Target, a bacterial Mov34/MPN/PAD-1 family protein: MISIPKKIIEKIAEHAKRDYPIEACGYLTGKDGVVSDIIKMTNTDKSNEHFSFDPNEQFQAVKYARSRGESLIAVYHSHPETPARMSKEDIRLANDVNMKYIIYSVKDDDIKCFSIDKDKNVSEVKIAPV
Starting nanobody, numbered sequentially along the chain: QVQLQESGGGLVQAGGSLRLSCAASAATVSDYDMGWYRQAPGKERAAAAAAAVGGMIIAADSVKGRFTISRDNAKNTVYLQMNSLKPEDTAVYYCAAEEPDSDGTKYWGQGTQVTVSS

Structure prediction before any mutation:
């Protein structure tokens, strides 16, 4: 389970709709499964089907979370035209078993969260809006 | 003073693999954001892959899915496993250690050459 403030869920959706049809992406910072803030990131692929981060922006996101006594606990991205589920590419690139993977579907106005184990098994994680 | 020594570079054919090592002295690698940077001929040094304190992995788009950074804290060493190598990966590879706080000092190794032939 991951606890996400309703305002942050709204900010994810707003970011995704603003950047449509390009995939929006970013991080959520928090502690002990509780999200406290959103870090909107640049999708360097500028693509409607995949996203990538600039390594320098990734380092700055890590430093931001540390300044709050927190860590990056989730990564999010949007699917402009497909449902909120992890694609084969999303699964292939998901290498952090401690990270939660959040997908917002613009098409379906739906948000889901996933975890991945070391064998690439995907499990849905409940989002608790707070 | 933190000292970093890279090894494992060399000549390899496209599609091949190499494993780079970065041995640290006067520092414990688990206390640092550890990274591999590369400088191709005529280009600026750029991050390839990094492991932040706390376990977060950072990788440049051009190497995602092909390069894997890992730590061996018992050997005080950081590795870069490079698979499916391309001629574009030809560069001098540098290990770097950065203190995790926002004003941290970055320490560099001397570099190891990787050459990927077509």
């Amino acid at each position: 389970m991951i606890s996400i403030p309703k305002k942050i869920i709204e900010k994810i959706a707003e970011h995704a709709k603003r950047d449509y049809p390009i995939e929006a992406c970013g991080y959520l910072t928090g502690k002990d499964g509780v999200v406290s803030d959103i870090i909107k990131m640049t999708n360097t692929d500028k693509s409607n089907e995949h996203f990538s981060f600039d390594p320098n922006e990734q380092f700055q996101a890590v430093k931001y979370a540390r300044s709050r006594g927190e860590s990056l606990i989730a990564v999010y991205h949007s699917h402009p035209e497909t449902p909120a589920r992890m694609s084969k590419e999303d699964i292939r690139l998901a290498n952090d078993v401690n990270m939660k993977y959040i997908i917002y579907s613009v098409k379906d106005d739906d948000i889901k969260c996933f975890s991945i184990d070391k064998d690439k098994n995907v499990s849905e994680v409940k989002i608790a809006p707070v | 003073q933190v000292q970093l020594q890279e090894s494992g570079g060399g000549l390899v054919q496209a599609g091949g693999s190499l494993r780079l090592s970065c041995a640290a002295s006067a520092a414990t690698v688990s206390d640092y954001d550890m990274g591999w940077y590369r400088q191709a001929p005529g280009k600026e040094r750029a991050a390839a892959a990094a492991a932040a304190v706390g376990g977060m992995i950072i990788a440049a788009d051009s190497v995602k899915g092909r390069f894997t950074i890992s730590r061996d804290n018992a050997k005080n060493t950081v590795y870069l496993q490079m698979n499916s190598l391309k001629p574009e990966d030809t560069a001098v590879y540098y290990c770097a250690a950065e203190e995790p706080d926002s004003d941290g000092t970055k320490y560099w190794g001397q570099g190891t050459q990787v050459t990927v032939s077509s």
Every structure and binding effect described here is a computed inference; none has been observed in an experiment.

## Round 1: positions 99, 100 and 105

Comment on whether Glu99Pro, Pro100Tyr and Thr105Pro, all in CDR3, together favour or disfavour binding to the target.

They are predicted to disfavour it, so the starting design remains the template. There, Pro100 packs on the target's Arg66 and hydrogen-bonds to it through its backbone, while Glu99 and Thr105 make no steady contact. The triple mutant has no reliably modelled pose. Adding two prolines and removing another probably reshapes the loop, though the mutations cannot be judged separately.

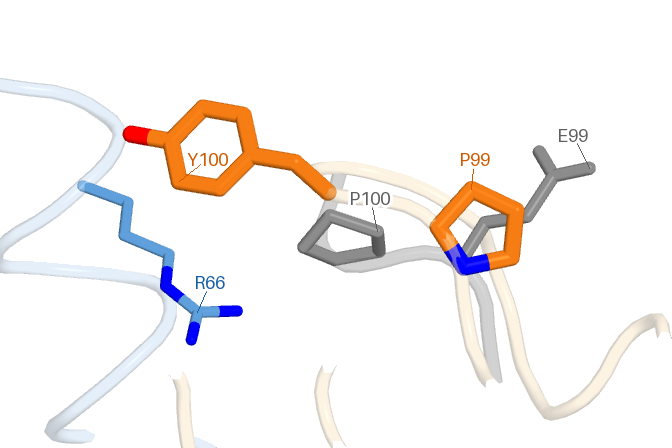
Close-up of Pro100Tyr and Glu99Pro near the target's Arg66, with old side chains gray, new ones orange and target residues blue. The close-ups each come from a single predicted structure, whose polar contacts are dashed; the text counts only contacts that most of the models share.

## Round 2: positions 52 and 56

Do Ala52Pro and Met56Tyr, both in CDR2, weaken binding?

No, the prediction is that they strengthen it, and the pair enters the template. Ala52 has only marginal contact with the target's Val62 and Arg66; Pro52 packs on Phe59 and Val62. Met56 sits against Tyr27, Val62 and Leu72. Tyr56 keeps the last two and adds a side-chain hydrogen bond to Leu72's backbone. Tyrosine can combine packing with polar bonding, which may help, but the two mutations arrive together.

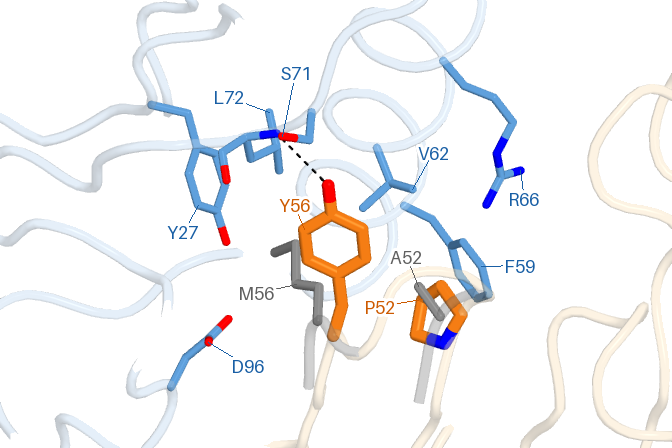
Close-up of Met56Tyr and Ala52Pro, with the target's Tyr27, Phe59, Val62, Arg66, Ser71, Leu72 and Asp96.

## Round 3: positions 29, 59 and 102

I'm curious whether Val29Ile in CDR1, Ala59Val in CDR2 and Ser102Leu in CDR3 leave the target bound more firmly than the template does.

Yes, more firmly, by prediction, and all three are carried forward. The contacts do not say why: none of these positions steadily touches the target before or after the change. Any benefit may be indirect, and the round cannot show which mutation supplies it.

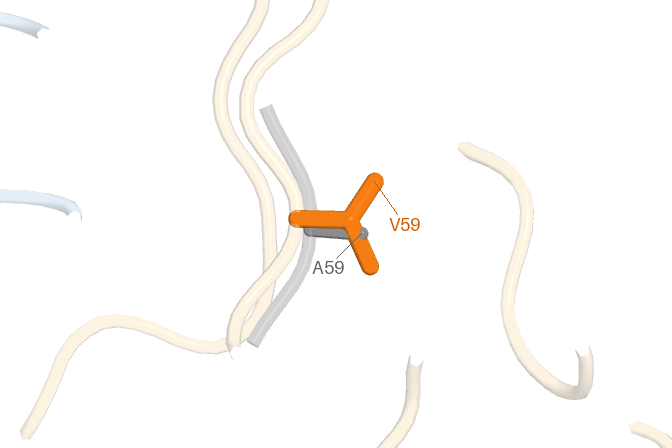
Close-up of Ala59Val, with no target residue close enough to be drawn.

## Round 4: positions 28, 58 and 100

In which direction do Thr28Ser in CDR1, Ile58Val in CDR2 and Pro100Val in CDR3 push binding?

Sharply downward, according to the prediction, and the template stays put. In it, Ile58 packs on the target's Pro55, Gln58 and Phe59, Pro100 holds Arg66 by packing and a backbone hydrogen bond, and Thr28 has no steady contact. The variant's pose is too uncertain to reveal what replaces these. All three changes are chemically mild, so the size of the drop remains unexplained.

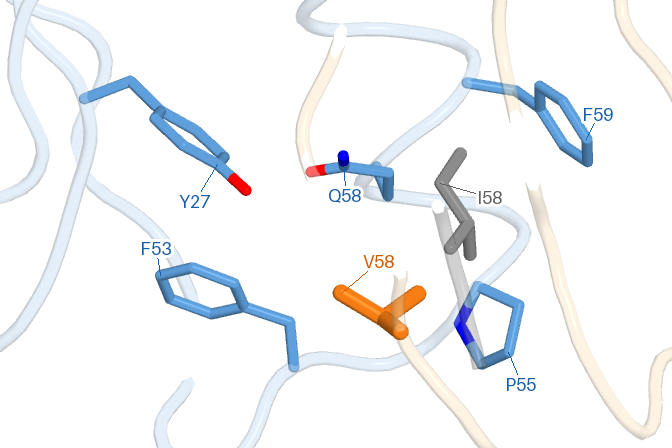
Close-up of Ile58Val, with the target's Tyr27, Phe53, Pro55, Gln58 and Phe59.

## Round 5: positions 33 and 50

Comment on whether Asp33Tyr in CDR1 and Ala50Ile in CDR2 favour or disfavour binding.

They are predicted to disfavour it strongly, and neither is kept. The template's Asp33 forms a salt bridge with the target's Arg66 and packs on Phe59, which Ala50 only grazes. No trustworthy pose emerges for the variant. Tyrosine lacks the negative charge that pairs with Arg66, a likely part of the loss, although the bulkier Ile50 could also contribute.

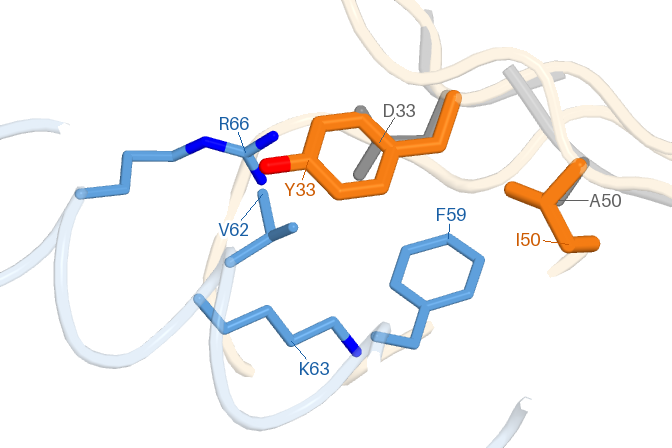
Close-up of Asp33Tyr and Ala50Ile, the variant laid onto the earlier design's pose, with the target's Phe59, Val62, Lys63 and Arg66.

## Round 6: positions 59 and 98

Do Val59Phe in CDR2 and Glu98Lys in CDR3 weaken binding?

Yes, severely, in the model's estimate, so the template is unchanged. Its Glu98 forms a salt bridge with the target's Lys63, whereas Val59 has no steady contact. The new interface cannot be placed with confidence. Lys98 would set positive charge against positive charge, a plausible cause of trouble, with Phe59's added bulk as a second possibility.

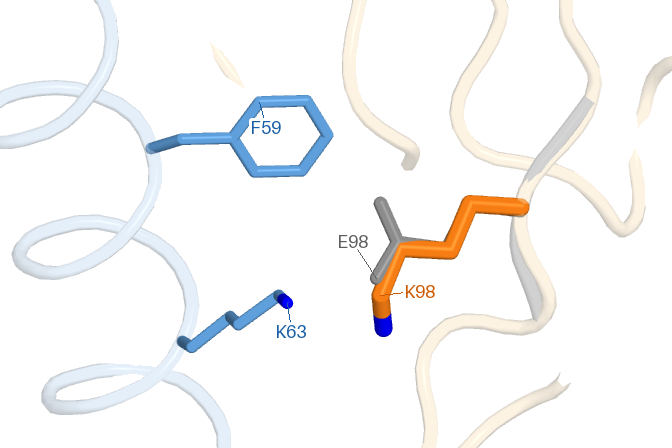
Close-up of Glu98Lys, the variant laid onto the earlier design's pose, with the target's Phe59 and Lys63.

## Round 7: positions 56, 58 and 104

Do Tyr56Met and Ile58Phe in CDR2, with Gly104Asp in CDR3, leave the target bound more firmly than the template does?

No, less firmly, the prediction says, and the template holds. Phe58 keeps Ile58's contacts with the target's Pro55, Gln58 and Phe59 and adds Val62. Met56 packs on Leu72 and Met99, but loses Tyr56's contact with Val62 and its hydrogen bond to Leu72's backbone. Gly104's faint touch on Lys63 disappears. Elsewhere, the binder's Ala47 and Ala60 gain contact with Pro55, and its Lys64 bonds to Ser52. Losing tyrosine's polar group may outweigh these gains.

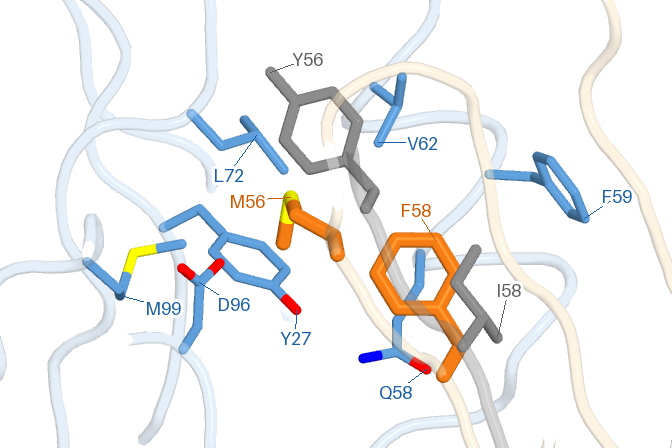
Close-up of Ile58Phe and Tyr56Met, with the target's Tyr27, Gln58, Phe59, Val62, Leu72, Asp96 and Met99.

## Round 8: positions 33, 58 and 100

In which direction do Asp33Asn in CDR1, Ile58Val in CDR2 and Pro100Ile in CDR3 push binding?

Downward, by prediction, and none is adopted. Asn33 still packs on the target's Phe59 but has no salt bridge with Arg66. Val58 touches Phe53 and Pro55, and Ile100 packs on Val62 and Arg66 without the backbone hydrogen bond. The pose shifts, bringing the binder's Ala47 and Ala50 onto Pro55 but costing Tyr56 its contacts with Val62 and Leu72's backbone. Asparagine's lack of charge is one likely factor among several.

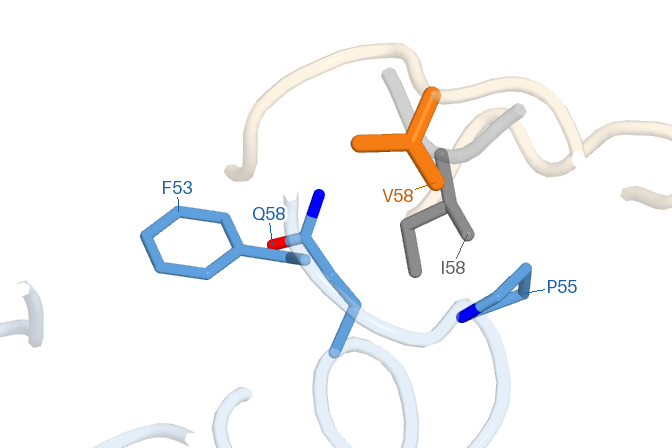
Close-up of Ile58Val, the old binder laid onto the new pose, with the target's Phe53, Pro55 and Gln58.

## Round 9: positions 29, 53 and 56

Comment on whether Ile29Val in CDR1, with Val53Tyr and Tyr56Phe in CDR2, favours or disfavours binding.

The combination is predicted to disfavour it, leaving the template in place. Yet packing increases: Tyr53 keeps Val53's backbone hydrogen bond to the target's Arg66 and also packs on it, while Phe56 touches Tyr27, Val62, Leu72 and Met99. Position 29 remains without steady contact. What vanishes is Tyr56's hydrogen bond to Leu72's backbone, since phenylalanine has no hydroxyl; that may matter more than the extra packing.

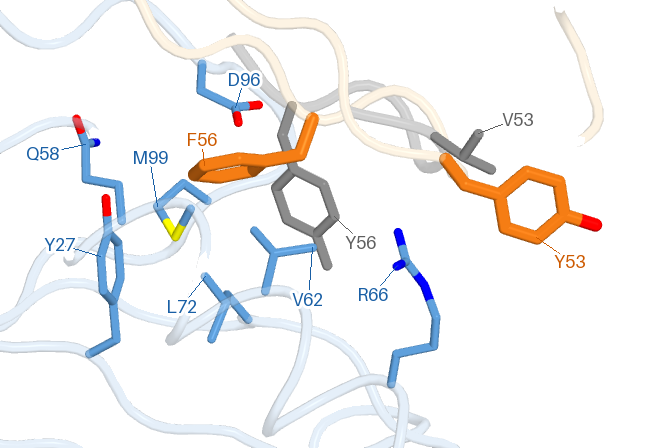
Close-up of Tyr56Phe and Val53Tyr, with the target's Tyr27, Gln58, Val62, Arg66, Leu72, Asp96 and Met99.

## Round 10: positions 58 and 98

Do Ile58Lys in CDR2 and Glu98Ile in CDR3 weaken binding?

Yes, by a wide margin in the prediction, and the template survives. It has Ile58 packed on the target's Pro55, Gln58 and Phe59, and Glu98 in a salt bridge with Lys63. The variant has no dependable pose. The swap puts a charge where a greasy side chain packed and a greasy side chain where a charge paired, so both changes plausibly hurt.

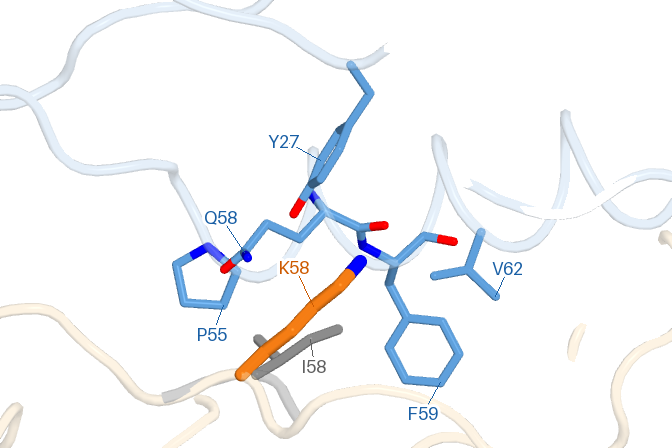
Close-up of Ile58Lys, the variant laid onto the earlier design's pose, with the target's Tyr27, Pro55, Gln58, Phe59 and Val62.

## Round 11: positions 56, 98 and 100

Do Tyr56Thr in CDR2, with Glu98Arg and Pro100Ser in CDR3, leave the target bound more firmly than the template does?

No, far less firmly, as predicted, and the template stands. The contacts at stake are Tyr56 with the target's Val62 and Leu72, Glu98 with Lys63, and Pro100 with Arg66. The model offers no clear replacement for them. Arg98 would bring like charge towards Lys63, a probable contributor, but smaller, non-aromatic Thr56 and polar Ser100 change too.

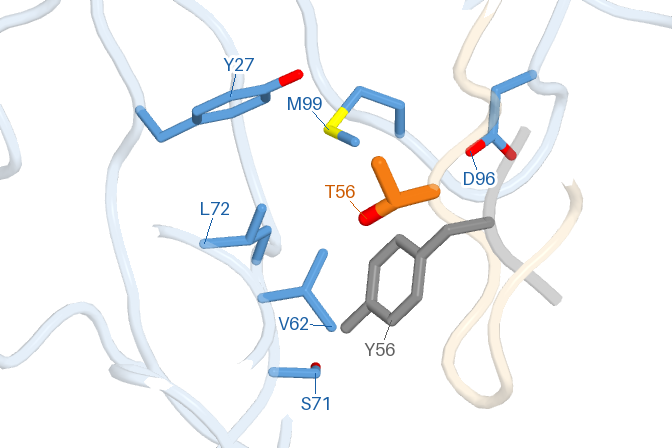
Close-up of Tyr56Thr, with the target's Tyr27, Val62, Ser71, Leu72, Asp96 and Met99.

## Round 12: positions 58, 100 and 105

In which direction do Ile58Val in CDR2, with Pro100Val and Thr105Asn in CDR3, push binding?

Strongly upward, by prediction, and all three join the template. Val58 packs on the target's Phe53, Pro55 and Gln58, and Val100 retains both contacts with Arg66. Asn105, like Thr105, has no steady contact. The pose shifts: the binder's Tyr37 hydrogen-bonds to Asn56, and Ala47 and Ala50 pack on Pro55. Smaller Val58 may permit this closer fit. Still, round 4 paired the same two valines with Thr28Ser and fared far worse, so they do not guarantee a gain.

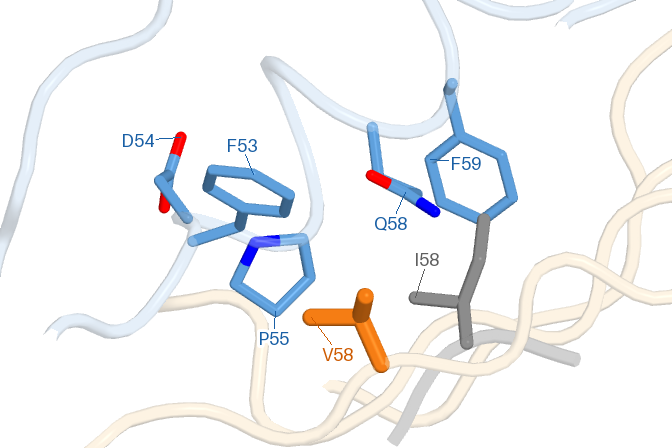
Close-up of Ile58Val, with the target's Phe53, Asp54, Pro55, Gln58 and Phe59.

## Round 13: positions 56 and 58

Comment on whether Tyr56Phe and Val58Ile, both in CDR2, favour or disfavour binding.

They are predicted to disfavour it heavily, and the template keeps Tyr56 and Val58. Phe56 packs on the target's Tyr27, Val62, Leu72 and Met99, but Tyr56's hydrogen bonds to Gln58 and to Leu72's backbone are gone. Ile58 recovers Phe59 and gives up Phe53. The pose shifts again, losing the contacts of the binder's Tyr37, Ala47 and Ala50 with Asn56 and Pro55. The missing hydroxyl and the larger residue 58 may both play a part.

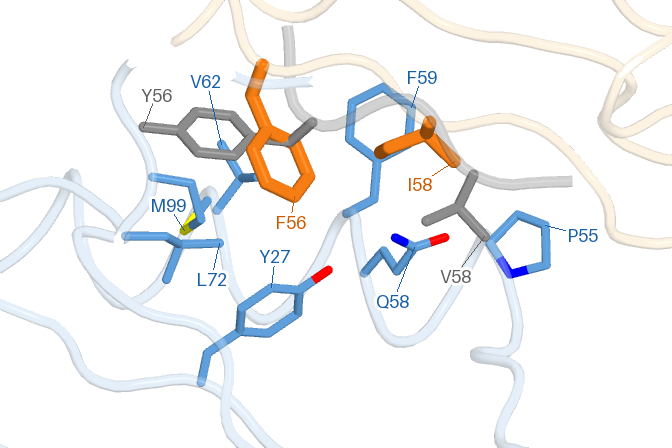
Close-up of Tyr56Phe and Val58Ile, with the target's Tyr27, Pro55, Gln58, Phe59, Val62, Leu72 and Met99.

## Round 14: positions 51, 53 and 58

Do Ala51Pro, Val53Ile and Val58Leu, all in CDR2, weaken binding?

Yes, greatly, on the model's reckoning, so none is kept. In the template, Val53 hydrogen-bonds to the target's Arg66 through its backbone, Val58 packs on Phe53, Pro55 and Gln58, and Ala51 barely reaches Phe59. The variant's placement is unreliable. Proline may stiffen or bend this strand-like stretch unfavourably, but the larger side chains at 53 and 58 are equally open to suspicion.

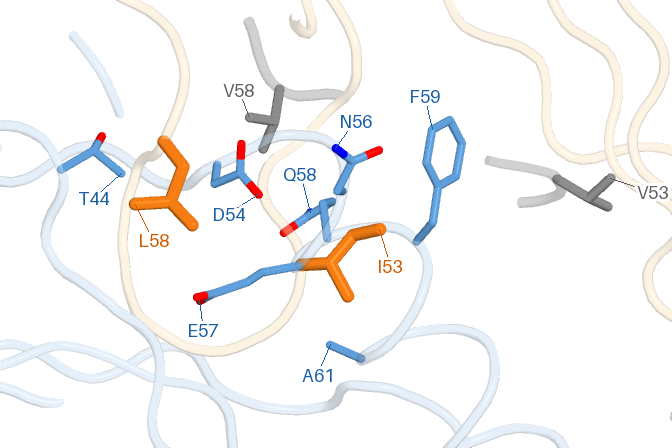
Close-up of Val58Leu and Val53Ile, the variant laid onto the earlier design's pose, with the target's Thr44, Asp54, Asn56, Glu57, Gln58, Phe59 and Ala61.

## Round 15: positions 33, 101 and 102

Do Asp33Glu in CDR1, with Asp101Asn and Leu102Trp in CDR3, leave the target bound more firmly than the template does?

No, much less firmly, the prediction indicates, and the template is retained. Its Asp33 packs on the target's Phe59 and pairs with Arg66, Leu102 packs on Lys63 and Ser67, and Asp101 makes slight contact with Lys63. No confident arrangement replaces them. Glu33 keeps the charge, so charge alone does not seem enough; its extra length, or Trp102's bulk, may fit poorly.

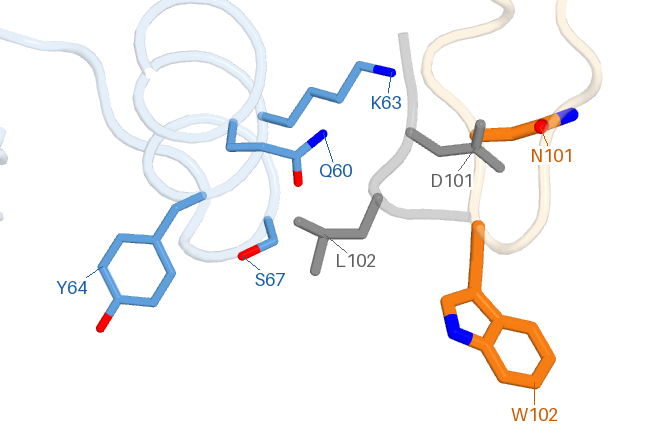
Close-up of Leu102Trp and Asp101Asn, the variant laid onto the earlier design's pose, with the target's Gln60, Lys63, Tyr64 and Ser67.

## What this target wants from a binder

The best predicted design is the one formed in round 12, computed to bind far better than the start: QVQLQESGGGLVQAGGSLRLSCAASAATISDYDMGWYRQAPGKERAAAAAAPVGGYIVVADSVKGRFTISRDNAKNTVYLQMNSLKPEDTAVYYCAAEEVDLDGNKYWGQGTQVTVSS

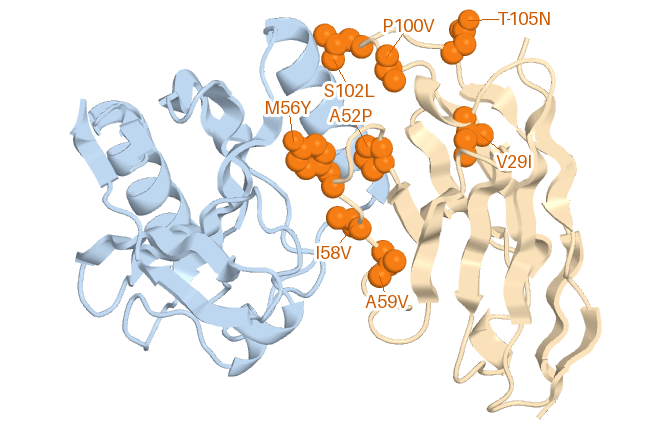
The whole final complex, target pale blue and binder pale orange, with side chains that differ from the start as orange spheres.

The predictions favour negative charge facing the target's basic residues: Asp33 towards Arg66 and Glu98 towards Lys63. Every replacement tried at either position lost, including the longer Glu33, though always alongside other mutations.

In CDR2, they favour Tyr56, which combines packing with hydrogen bonding; methionine, phenylalanine and threonine all appeared in losing combinations. Pro52 packs well on Phe59 and Val62, but was tested only together with Tyr56. Position 58 seems to want a compact, greasy side chain. Valine serves in the best design, yet it also appeared in two losing sets, so its company matters. Lysine, phenylalanine and leucine there all came with losses.

Val53 and Val100 both reach Arg66 through their backbones, and Leu102 packs on Lys63 and Ser67. Larger side chains at these positions did not help in the combinations tried. What to avoid, then, is positive charge near Lys63, bulk added for its own sake, and new prolines in CDR3 or at position 51, with the caution that few of these effects were isolated.